# Reading a nanobody's interface with the thioesterase YigI

The surface covered here is a patch where strand, helix and loop meet. It offers greasy and aromatic side chains, a few polar groups and several arginines. It belongs to the medium/long-chain acyl-CoA thioesterase YigI from Paracoccaceae, an enzyme family that hydrolyses acyl-CoA thioesters. The binder is a nanobody, numbered sequentially along the chain rather than by an antibody scheme. Every structure and every verdict on binding below comes from a computer model's scoring of the interface; nothing was measured.

Target sequence: MEFDPNLPWRTIHGHGFNAHVGPVSFARVSDSEWRFFLDIEAHHINIGGVCHGGVSLTLADIGMGSGAYAAGGNRPCTTIQMDAHFIAAAKKGQRLLGAARLVRATHELAFMECELHAGGRQTLRASGVWKYLSPRKG

Starting binder sequence: QVQLVESGGGLVQPGGSLRLSCAASRSTISFYIVGWYRQAPGKERESVASHNFLLGAKYADSVKGRFTISRDNAKNTVYLQMNSLKPEDTAVYYCTTTEYVFEDKSWGQGTQVTVSS

Co-folded model of the target and the binder:
Amino acid sequence: MEFDPNLPWRTIHGHGFNAHVGPVSFARVSDSEWRFFLDIEAHHINIGGVCHGGVSLTLADIGMGSGAYAAGGNRPCTTIQMDAHFIAAAKKGQRLLGAARLVRATHELAFMECELHAGGRQTLRASGVWKYLSPRKG
Amino acid sequence: QVQLVESGGGLVQPGGSLRLSCAASRSTISFYIVGWYRQAPGKERESVASHNFLLGAKYADSVKGRFTISRDNAKNTVYLQMNSLKPEDTAVYYCTTTEYVFEDKSWGQGTQVTVSS
Repeated sequence: MEFDPNLPWRTIHGHGFNAHVGPVSFARVSDSEWRFFLDIEAHHINIGGVCHGGVSLTLADIGMGSGAYAAGGNRPCTTIQMDAHFIAAAKKGQRLLGAARLVRATHELAFMECELHAGGRQTLRASGVWKYLSPRKG
Repeated sequence: QVQLVESGGGLVQPGGSLRLSCAASRSTISFYIVGWYRQAPGKERESVASHNFLLGAKYADSVKGRFTISRDNAKNTVYLQMNSLKPEDTAVYYCTTTEYVFEDKSWGQGTQVTVSS
């Protein structure tokens, strides 16, 4: 999977924790597929000199969660469950590129999958479940 | 893209009350963060109140206890109840909505509030 600069990229700046991790670029490819990325910088690196697994998990969560949001017609949702396999390391200066897809949506849930890639190599695969939120009464 | 139209502004004496309304169209705003900003002549636009659909309302210190933001999702409308109005509340008031994920912000055209004897 390679970076495509011609996709309709939008930036998720976020607040709080997401802003601390850094901006995530996000683009819709189809009704059920999205691309996203984060550029790996010095503050993402663990003591071993590679991208922290928590950064990769956060990116996967944002990418799949934003896909679920869009799939539900811009409905806020929250992470119920996520699993991940850490396959290879990513390094400072690399673009950590993600692909998310919708597996299935119900009225209340979205089932999502994603992969992360860096340096032409898959670094992570993940899946999870998101629950759509309801507006506060009153 | 959300379209926002404010109404309810006008001239009021100090100590009086006004209720501003903001009708939204082209999108349902139930899941948006909504808010009111104001801009007095020669000053920068400032946040007055916001309402997060999950967390509730927040207010600027200058209006806390006097202003109340609310929304009616069935009518796709946001309100600002302004009580105990002061001359320094004189401004153009703008309704705003912010999309939850991408934070796209929409603005109304504004409604004038003038607090004067």

In the starting model, binder CDR1 places Phe31 against target Arg75, Pro76 and Pro135. From CDR2, Phe53 packs on Pro76 and shares a backbone-to-backbone hydrogen bond with Arg136, while Leu54 sits on Leu133. CDR3 does the rest. Glu99 hydrogen-bonds to and packs on Tyr69, Tyr100 covers Tyr69 and Pro76, and Val101 touches Ile12 and Tyr69. Phe102 rests on Arg10, Ile12 and Phe26, Glu103 hydrogen-bonds to His15, and Asp104 forms a salt bridge with Arg10. This design is the first incumbent.

## 1. F31I and E99A

If F31I and E99A are introduced into the binder, binding to the target is predicted to weaken, and the incumbent stays. Phe31 is the CDR1 aromatic on the target's Arg75, Pro76 and Pro135; Glu99 is the CDR3 acid that bonds to Tyr69. The variant's pose is too uncertain to show what replaces those contacts. A likely reason is that alanine has no polar group to offer Tyr69, though the loss cannot be divided between the two changes.

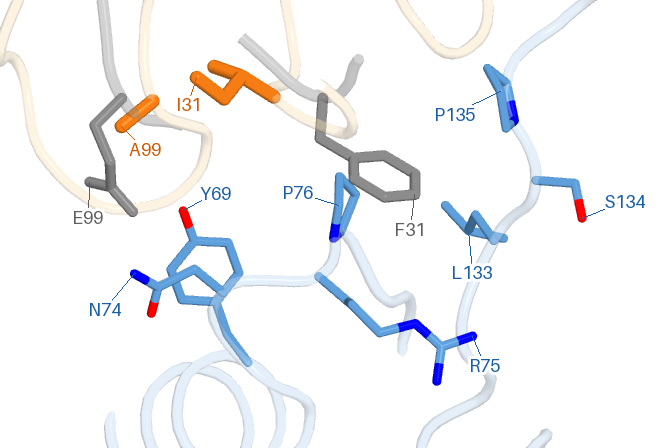
Close-up of F31I and E99A, with the old side chains in gray, the new ones in orange and target residues including Tyr69, Arg75 and Pro76 in blue. The close-ups each come from a single predicted structure, whose polar contacts are dashed; a bond that most other predictions lack is treated as absent in the text.

## 2. F53V and Y100S

Outcome of F53V with Y100S: the pair is predicted to destabilize the complex, so the incumbent is kept. Phe53, in CDR2, packs on target Pro76, and Tyr100, in CDR3, covers both Tyr69 and Pro76. Both substitutions trade an aromatic ring for a much smaller side chain, which probably leaves less surface to cover the proline and tyrosine. The model gives no reliable new pose, so this remains an inference about the pair.

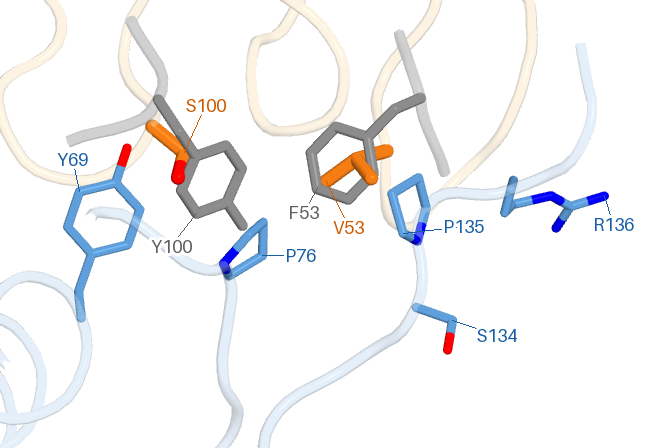
Close-up of F53V and Y100S near target residues Tyr69, Pro76 and Arg136.

## 3. F53R and L54M

So, the F53R and L54M variant versus the incumbent: the two are predicted to bind about equally well, and the incumbent is retained. Arg53 gives up Pro76 but packs on Leu133 and Arg136, and its side chain hydrogen-bonds to the backbone of Ser134. Met54 loses the steady hold that Leu54 had on Leu133. In CDR3, Glu99 and Tyr100 let go of Tyr69 while Phe102 reaches it. The new hydrogen bond may be offset by placing one positive charge close to another, the target's Arg136.

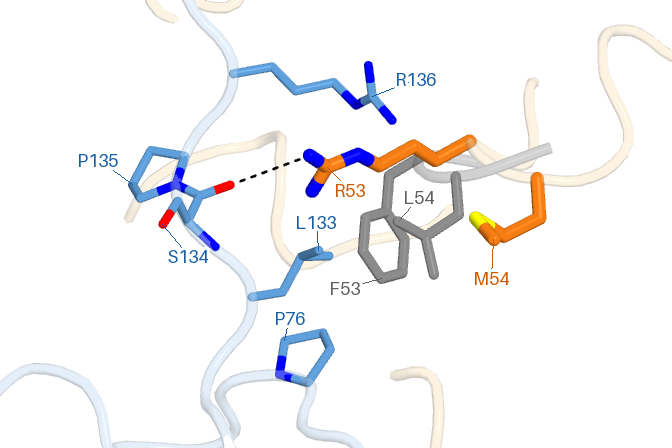
Close-up of F53R and L54M near target residues Leu133, Ser134 and Arg136.

## 4. F53Q, G56D, F102L and D104F

If F53Q, G56D, F102L and D104F are introduced together, binding is predicted to weaken by a large margin, and the candidate is dropped. Before the change, Phe53 packs on Pro76, Gly56 lies at the edge near Arg136, Phe102 covers Arg10, Ile12 and Phe26, and Asp104 pairs with Arg10. No dependable pose emerges for the variant. D104F removes the negative charge facing Arg10, a plausible contributor, but four simultaneous changes leave the blame shared.

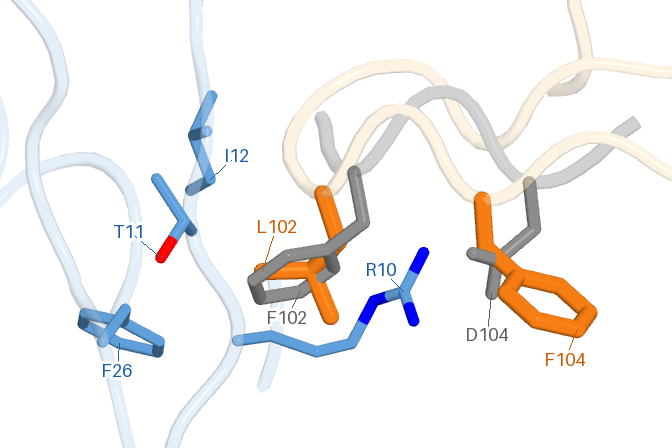
Close-up of F102L and D104F near target residues Arg10, Ile12 and Phe26.

## 5. F53Y and V101W

Outcome of F53Y with V101W: the complex is predicted to be more stable, and this candidate becomes the incumbent. Tyr53 keeps Pro76, adds Pro135, and its side chain hydrogen-bonds to the backbone of Leu133. Trp101 leaves Ile12 but packs on Gly65, Ser66, Tyr69 and Cys77, with a hydrogen bond to Ser66. Around them, Glu99 gains a salt bridge with Arg10, Leu54 reaches Ser134 and Phe102 reaches Tyr69, while Phe31 loses Pro135. The gain probably reflects larger aromatic surfaces that also carry a polar group, though the two substitutions are not separated.

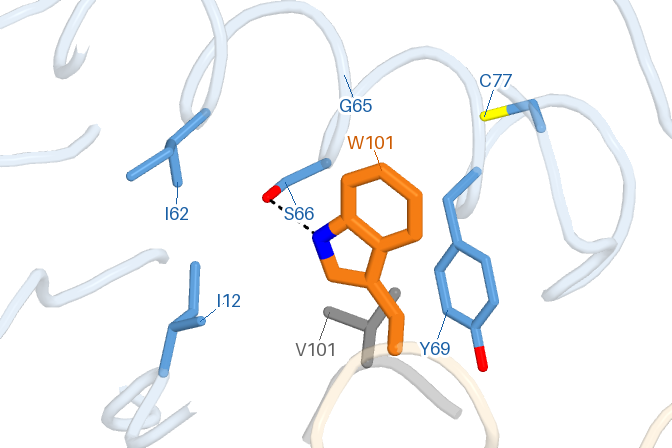
Close-up of V101W near target residues Gly65, Ser66, Tyr69 and Cys77.

## 6. F31Y, Y32R, Y53Q and E103G

So, the F31Y, Y32R, Y53Q and E103G variant versus the incumbent: the variant is predicted to bind far more weakly and is set aside. Tyr31 holds Arg75 and Pro76, exchanging Asn74 for Pro135. Arg32 finds no lasting partner where Tyr32 had lightly touched Tyr69 and Asn74. Gln53 keeps Pro135 but loses Pro76, and its bond to Leu133 gives way to a backbone-to-backbone one with Arg136. Gly103 has no side chain with which to bond to His15, a probable part of the loss. Glu99 also loses its salt bridge with Arg10.

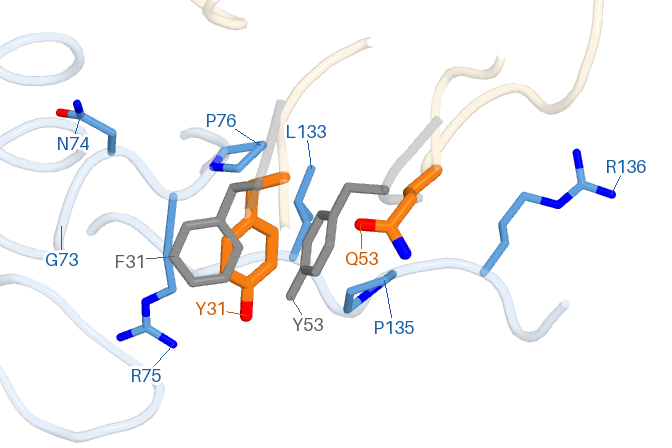
Close-up of F31Y and Y53Q near target residues Asn74, Arg75, Pro76 and Pro135.

## 7. S30K, L55R, E99D and W101L

If S30K, L55R, E99D and W101L are introduced into the binder, binding is predicted to stay about the same, so the incumbent is unchanged. Lys30 and Arg55 make no steady contact, and residue 55 loses its backbone hydrogen bond to Arg136. Asp99 only grazes Tyr69 and no longer pairs with Arg10. Leu101 packs on Ile12, Phe26, Ser66 and Tyr69, but cannot replace tryptophan's side-chain hydrogen bond to Ser66. The contacts do not show clearly what balances these losses.

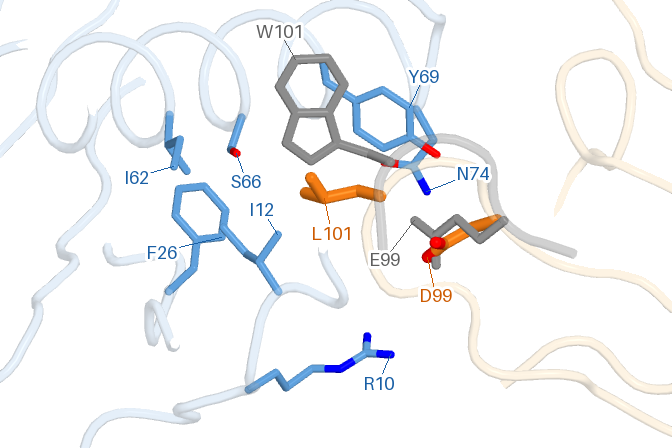
Close-up of W101L and E99D near target residues Arg10, Ile12, Ser66 and Tyr69.

## 8. E99D and W101L

Outcome of E99D with W101L: the complex is predicted to be strongly destabilized, and the incumbent remains. This is the previous candidate without S30K and L55R. Asp99 again has only a light touch on Tyr69, now with Asn74, and Leu101 packs on Ile12, Ser66 and Tyr69 without the bond to Ser66. The smaller, nonpolar leucine is a likely weakness. Comparing the two candidates suggests that Lys30 and Arg55 together help in this setting, although neither showed a steady contact.

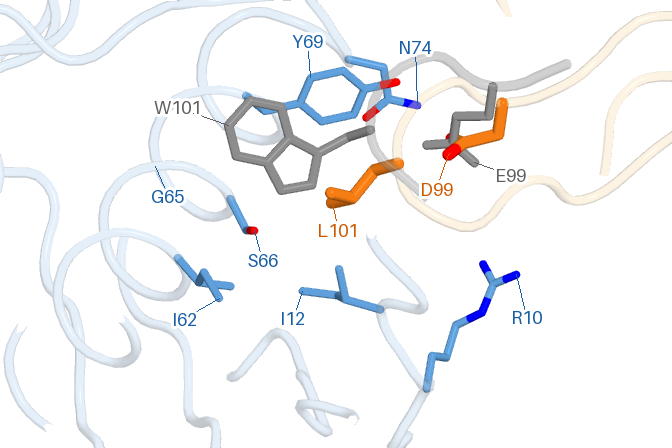
Close-up of W101L and E99D near target residues Arg10, Gly65, Ser66 and Tyr69.

## 9. E99D and E103Q

So, the E99D and E103Q variant versus the incumbent: the variant is predicted to bind tighter, and it takes over as the incumbent. Asp99 gives up the salt bridge with Arg10 but retains both its hydrogen bond to Tyr69 and its packing there. Gln103 merely grazes His15, where Glu103 had a hydrogen bond. Tyr100 gains a backbone hydrogen bond to Tyr69. Asp104 still supplies a negative charge to Arg10, which may make the lost Glu99 pairing affordable. The contacts do not otherwise account for the gain.

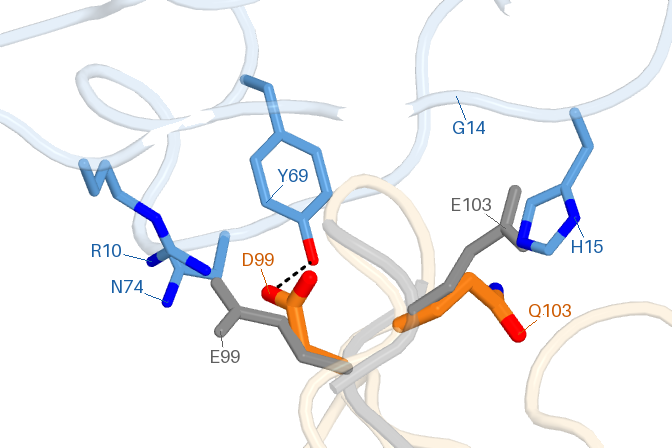
Close-up of E99D and E103Q near target residues Arg10, His15 and Tyr69.

## 10. W101V and D104E

If W101V and D104E are introduced, binding is predicted to weaken greatly, and the incumbent holds. Val101 keeps Tyr69, including the backbone hydrogen bond, and touches Ile12, but loses Gly65 and Ser66. Glu104 preserves the salt bridge with Arg10. Phe102 loses Tyr69, while Gln103 picks up His13. Since the charge pair survives, the likelier culprit is valine's small, nonpolar side chain, though the pair was not split.

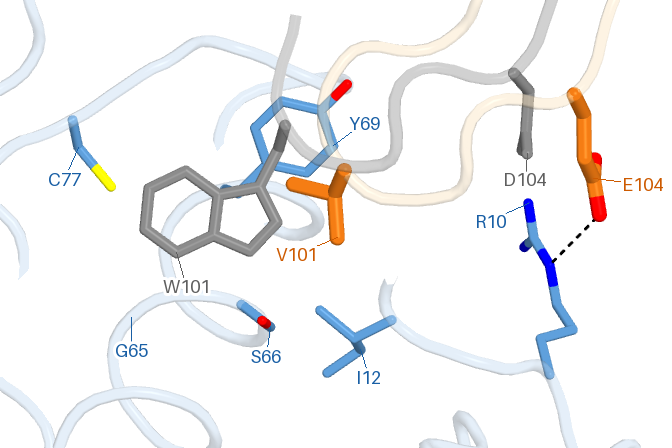
Close-up of W101V and D104E near target residues Arg10, Gly65, Ser66 and Tyr69.

## 11. D99V and D104E

Outcome of D99V with D104E: a large predicted loss of stability in the complex, leaving the incumbent in place. Asp99 bonds to and packs on Tyr69, and Asp104 pairs with Arg10. The model offers no trustworthy arrangement for the new side chains. Valine cannot hydrogen-bond through its side chain, which plausibly costs the link to Tyr69; the share owed to the longer acid at 104 is unknown.

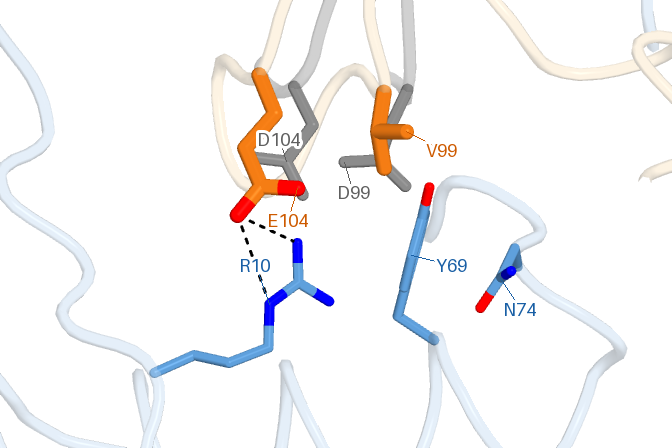
Close-up of D99V and D104E near target residues Arg10 and Tyr69.

## 12. Y53L, L55I, Y100R and F102N

So, the Y53L, L55I, Y100R and F102N variant versus the incumbent: it is predicted to bind much more weakly and goes no further. Tyr53 serves Pro76, Pro135 and the backbone of Leu133; Tyr100 serves Tyr69 and Pro76; Phe102 covers Arg10, Ile12, Phe26, Ser66 and Tyr69. Leu55 has no steady contact to lose. The variant's own pose is unreliable, but removing three aromatic side chains from a largely greasy surface is a reasonable explanation.

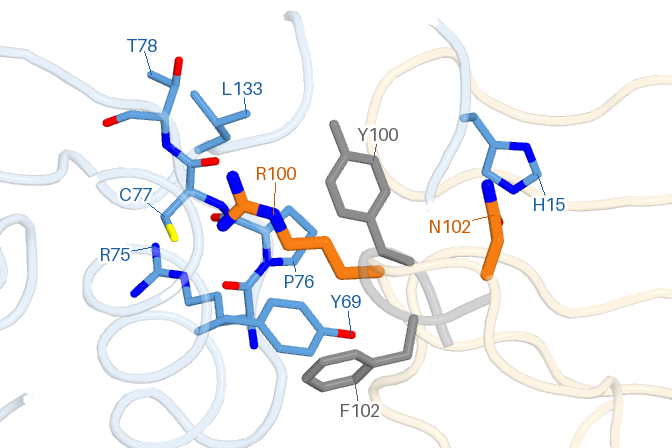
Close-up of F102N and Y100R, with the variant laid onto the earlier design's pose, near target residues Tyr69, Pro76 and Leu133.

## 13. T28S, S30K, F31Y and L55R

If T28S, S30K, F31Y and L55R are introduced into the binder, binding is predicted to improve, and the candidate becomes the incumbent. Tyr31 packs on the same Asn74, Arg75 and Pro76 as Phe31 did. Ser28, Lys30 and Arg55 make no steady contact, and Tyr53 even loses its hydrogen bond to the backbone of Leu133. The contacts therefore do not explain the gain, which belongs to the group.

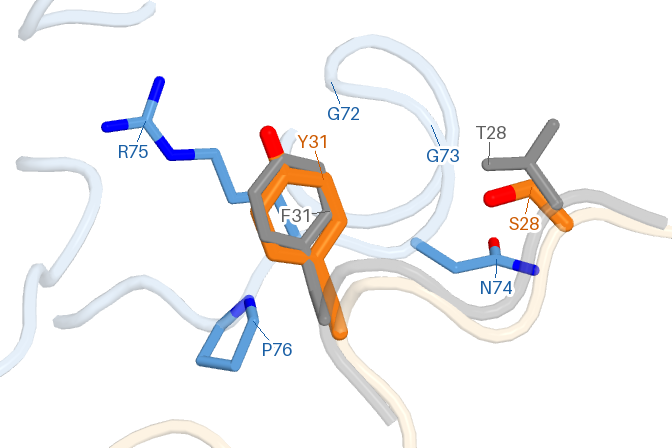
Close-up of F31Y and T28S near target residues Asn74, Arg75 and Pro76.

## 14. Y31F and F102P

Outcome of Y31F with F102P: the complex is predicted to be less stable, and the incumbent stays. Phe31 retains the packing of Tyr31. Pro102 keeps Arg10 and Ile12 but loses Phe26 and Tyr69, and Asp99 loses its contacts with Tyr69. Trp101 gains Ile12, and Gln103 a hydrogen bond to His15. The smaller, non-aromatic proline is the more visible weakness, though not a proven sole cause.

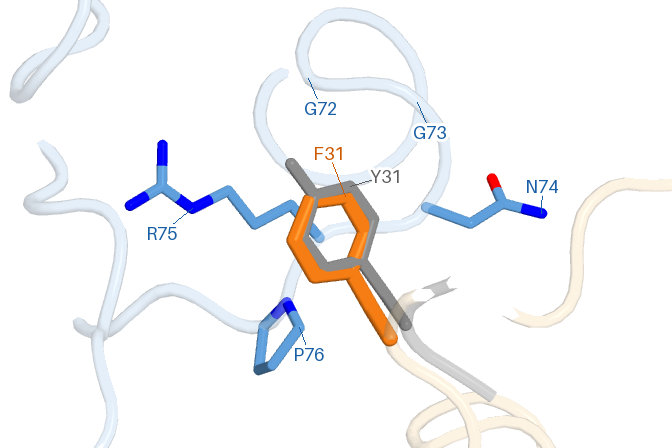
Close-up of Y31F near target residues Asn74, Arg75 and Pro76.

## 15. Y31W and L54V

So, the Y31W and L54V variant versus the incumbent: the variant is predicted to bind far more weakly, and the incumbent is kept. Trp31 holds everything Tyr31 held and adds Pro135. Val54 keeps Pro76 and Leu133 but loses Ser134, as expected of a smaller side chain. Tyr53 gains a backbone-to-backbone hydrogen bond with Arg136. These modest shifts do not explain so large a drop.

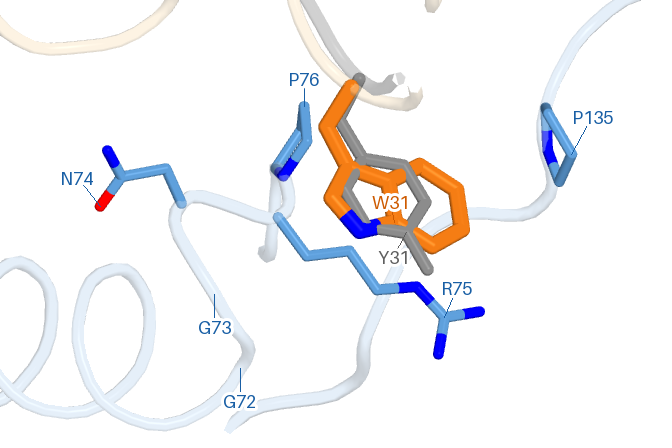
Close-up of Y31W near target residues Asn74, Arg75, Pro76 and Pro135.

## 16. Y31L and F102W

If Y31L and F102W are introduced, binding is predicted to weaken by a wide margin, and the incumbent survives. Leu31 trades Asn74 for Pro135, while Trp102 trades Tyr69 for Ser66 and keeps Arg10, Ile12 and Phe26. Nearby, Tyr32 loses its hydrogen bond to and packing on Asn74, and Leu54 loses Pro76. Leucine's lack of a polar group may contribute beside Asn74, but the two substitutions cannot be weighed separately.

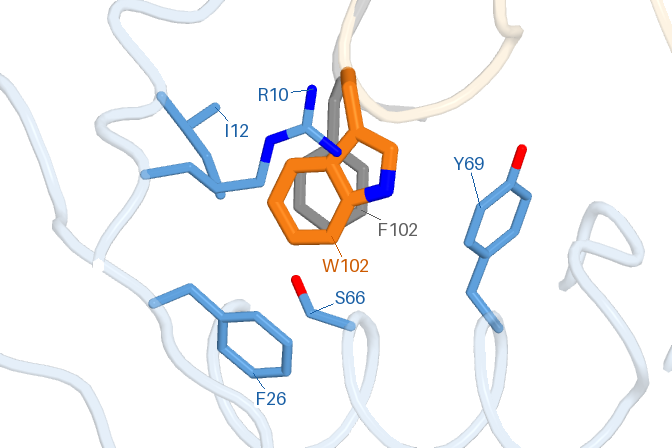
Close-up of F102W near target residues Arg10, Ile12, Phe26, Ser66 and Tyr69.

## The overall best

The best design is the one reached with T28S, S30K, F31Y and L55R, on top of F53Y, V101W, E99D and E103Q. It is predicted to bind far better than the starting design, with moderate confidence in its interface.

Final binder sequence: QVQLVESGGGLVQPGGSLRLSCAASRSSIKYYIVGWYRQAPGKERESVASHNYLRGAKYADSVKGRFTISRDNAKNTVYLQMNSLKPEDTAVYYCTTTDYWFQDKSWGQGTQVTVSS

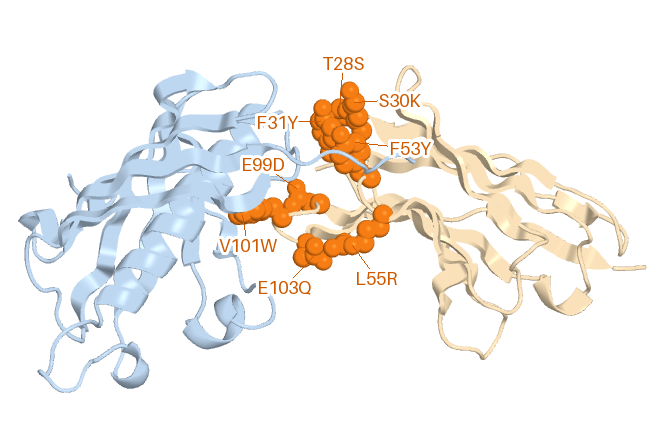
The whole final complex, with the target in pale blue, the binder in pale orange and the side chains that differ from the start as orange spheres.

## What this target wants from a binder

The predictions favor a CDR3 built around aromatic and acidic side chains. At 101, tryptophan suits the helix around Gly65, Ser66 and Tyr69, combining broad packing with a hydrogen bond to Ser66; leucine and valine look poorer, although leucine broke even alongside Lys30 and Arg55. At 102, phenylalanine fits Arg10, Ile12, Phe26 and Tyr69, and no candidate replacing it improved, even with tryptophan. Tyr100 is also best left alone on present evidence.

Position 99 favors a small acid that can bond to Tyr69, while alanine and valine appeared only in losing combinations. Asp104 should keep facing Arg10. Glutamate can preserve that salt bridge, but both candidates carrying it fared far worse, each with another change that may be to blame.

In CDR2, tyrosine at 53 suits Pro76 and Pro135. Valine, glutamine and leucine there came with losses, and arginine brought no net gain. Leu54 is a sound choice for the loop at Leu133 and Ser134. In CDR1, tyrosine at 31 serves Asn74, Arg75 and Pro76, with Tyr32 beside it on Asn74; the case for Tyr31 over phenylalanine is tentative. Lys30 and Arg55 seem helpful together without visible contacts, so their role remains open.

Above all, the predictions advise against shrinking the aromatic side chains at the center or removing the acids that meet Tyr69 and Arg10. Because the substitutions were tested in groups, these are preferences to test singly, not settled rules.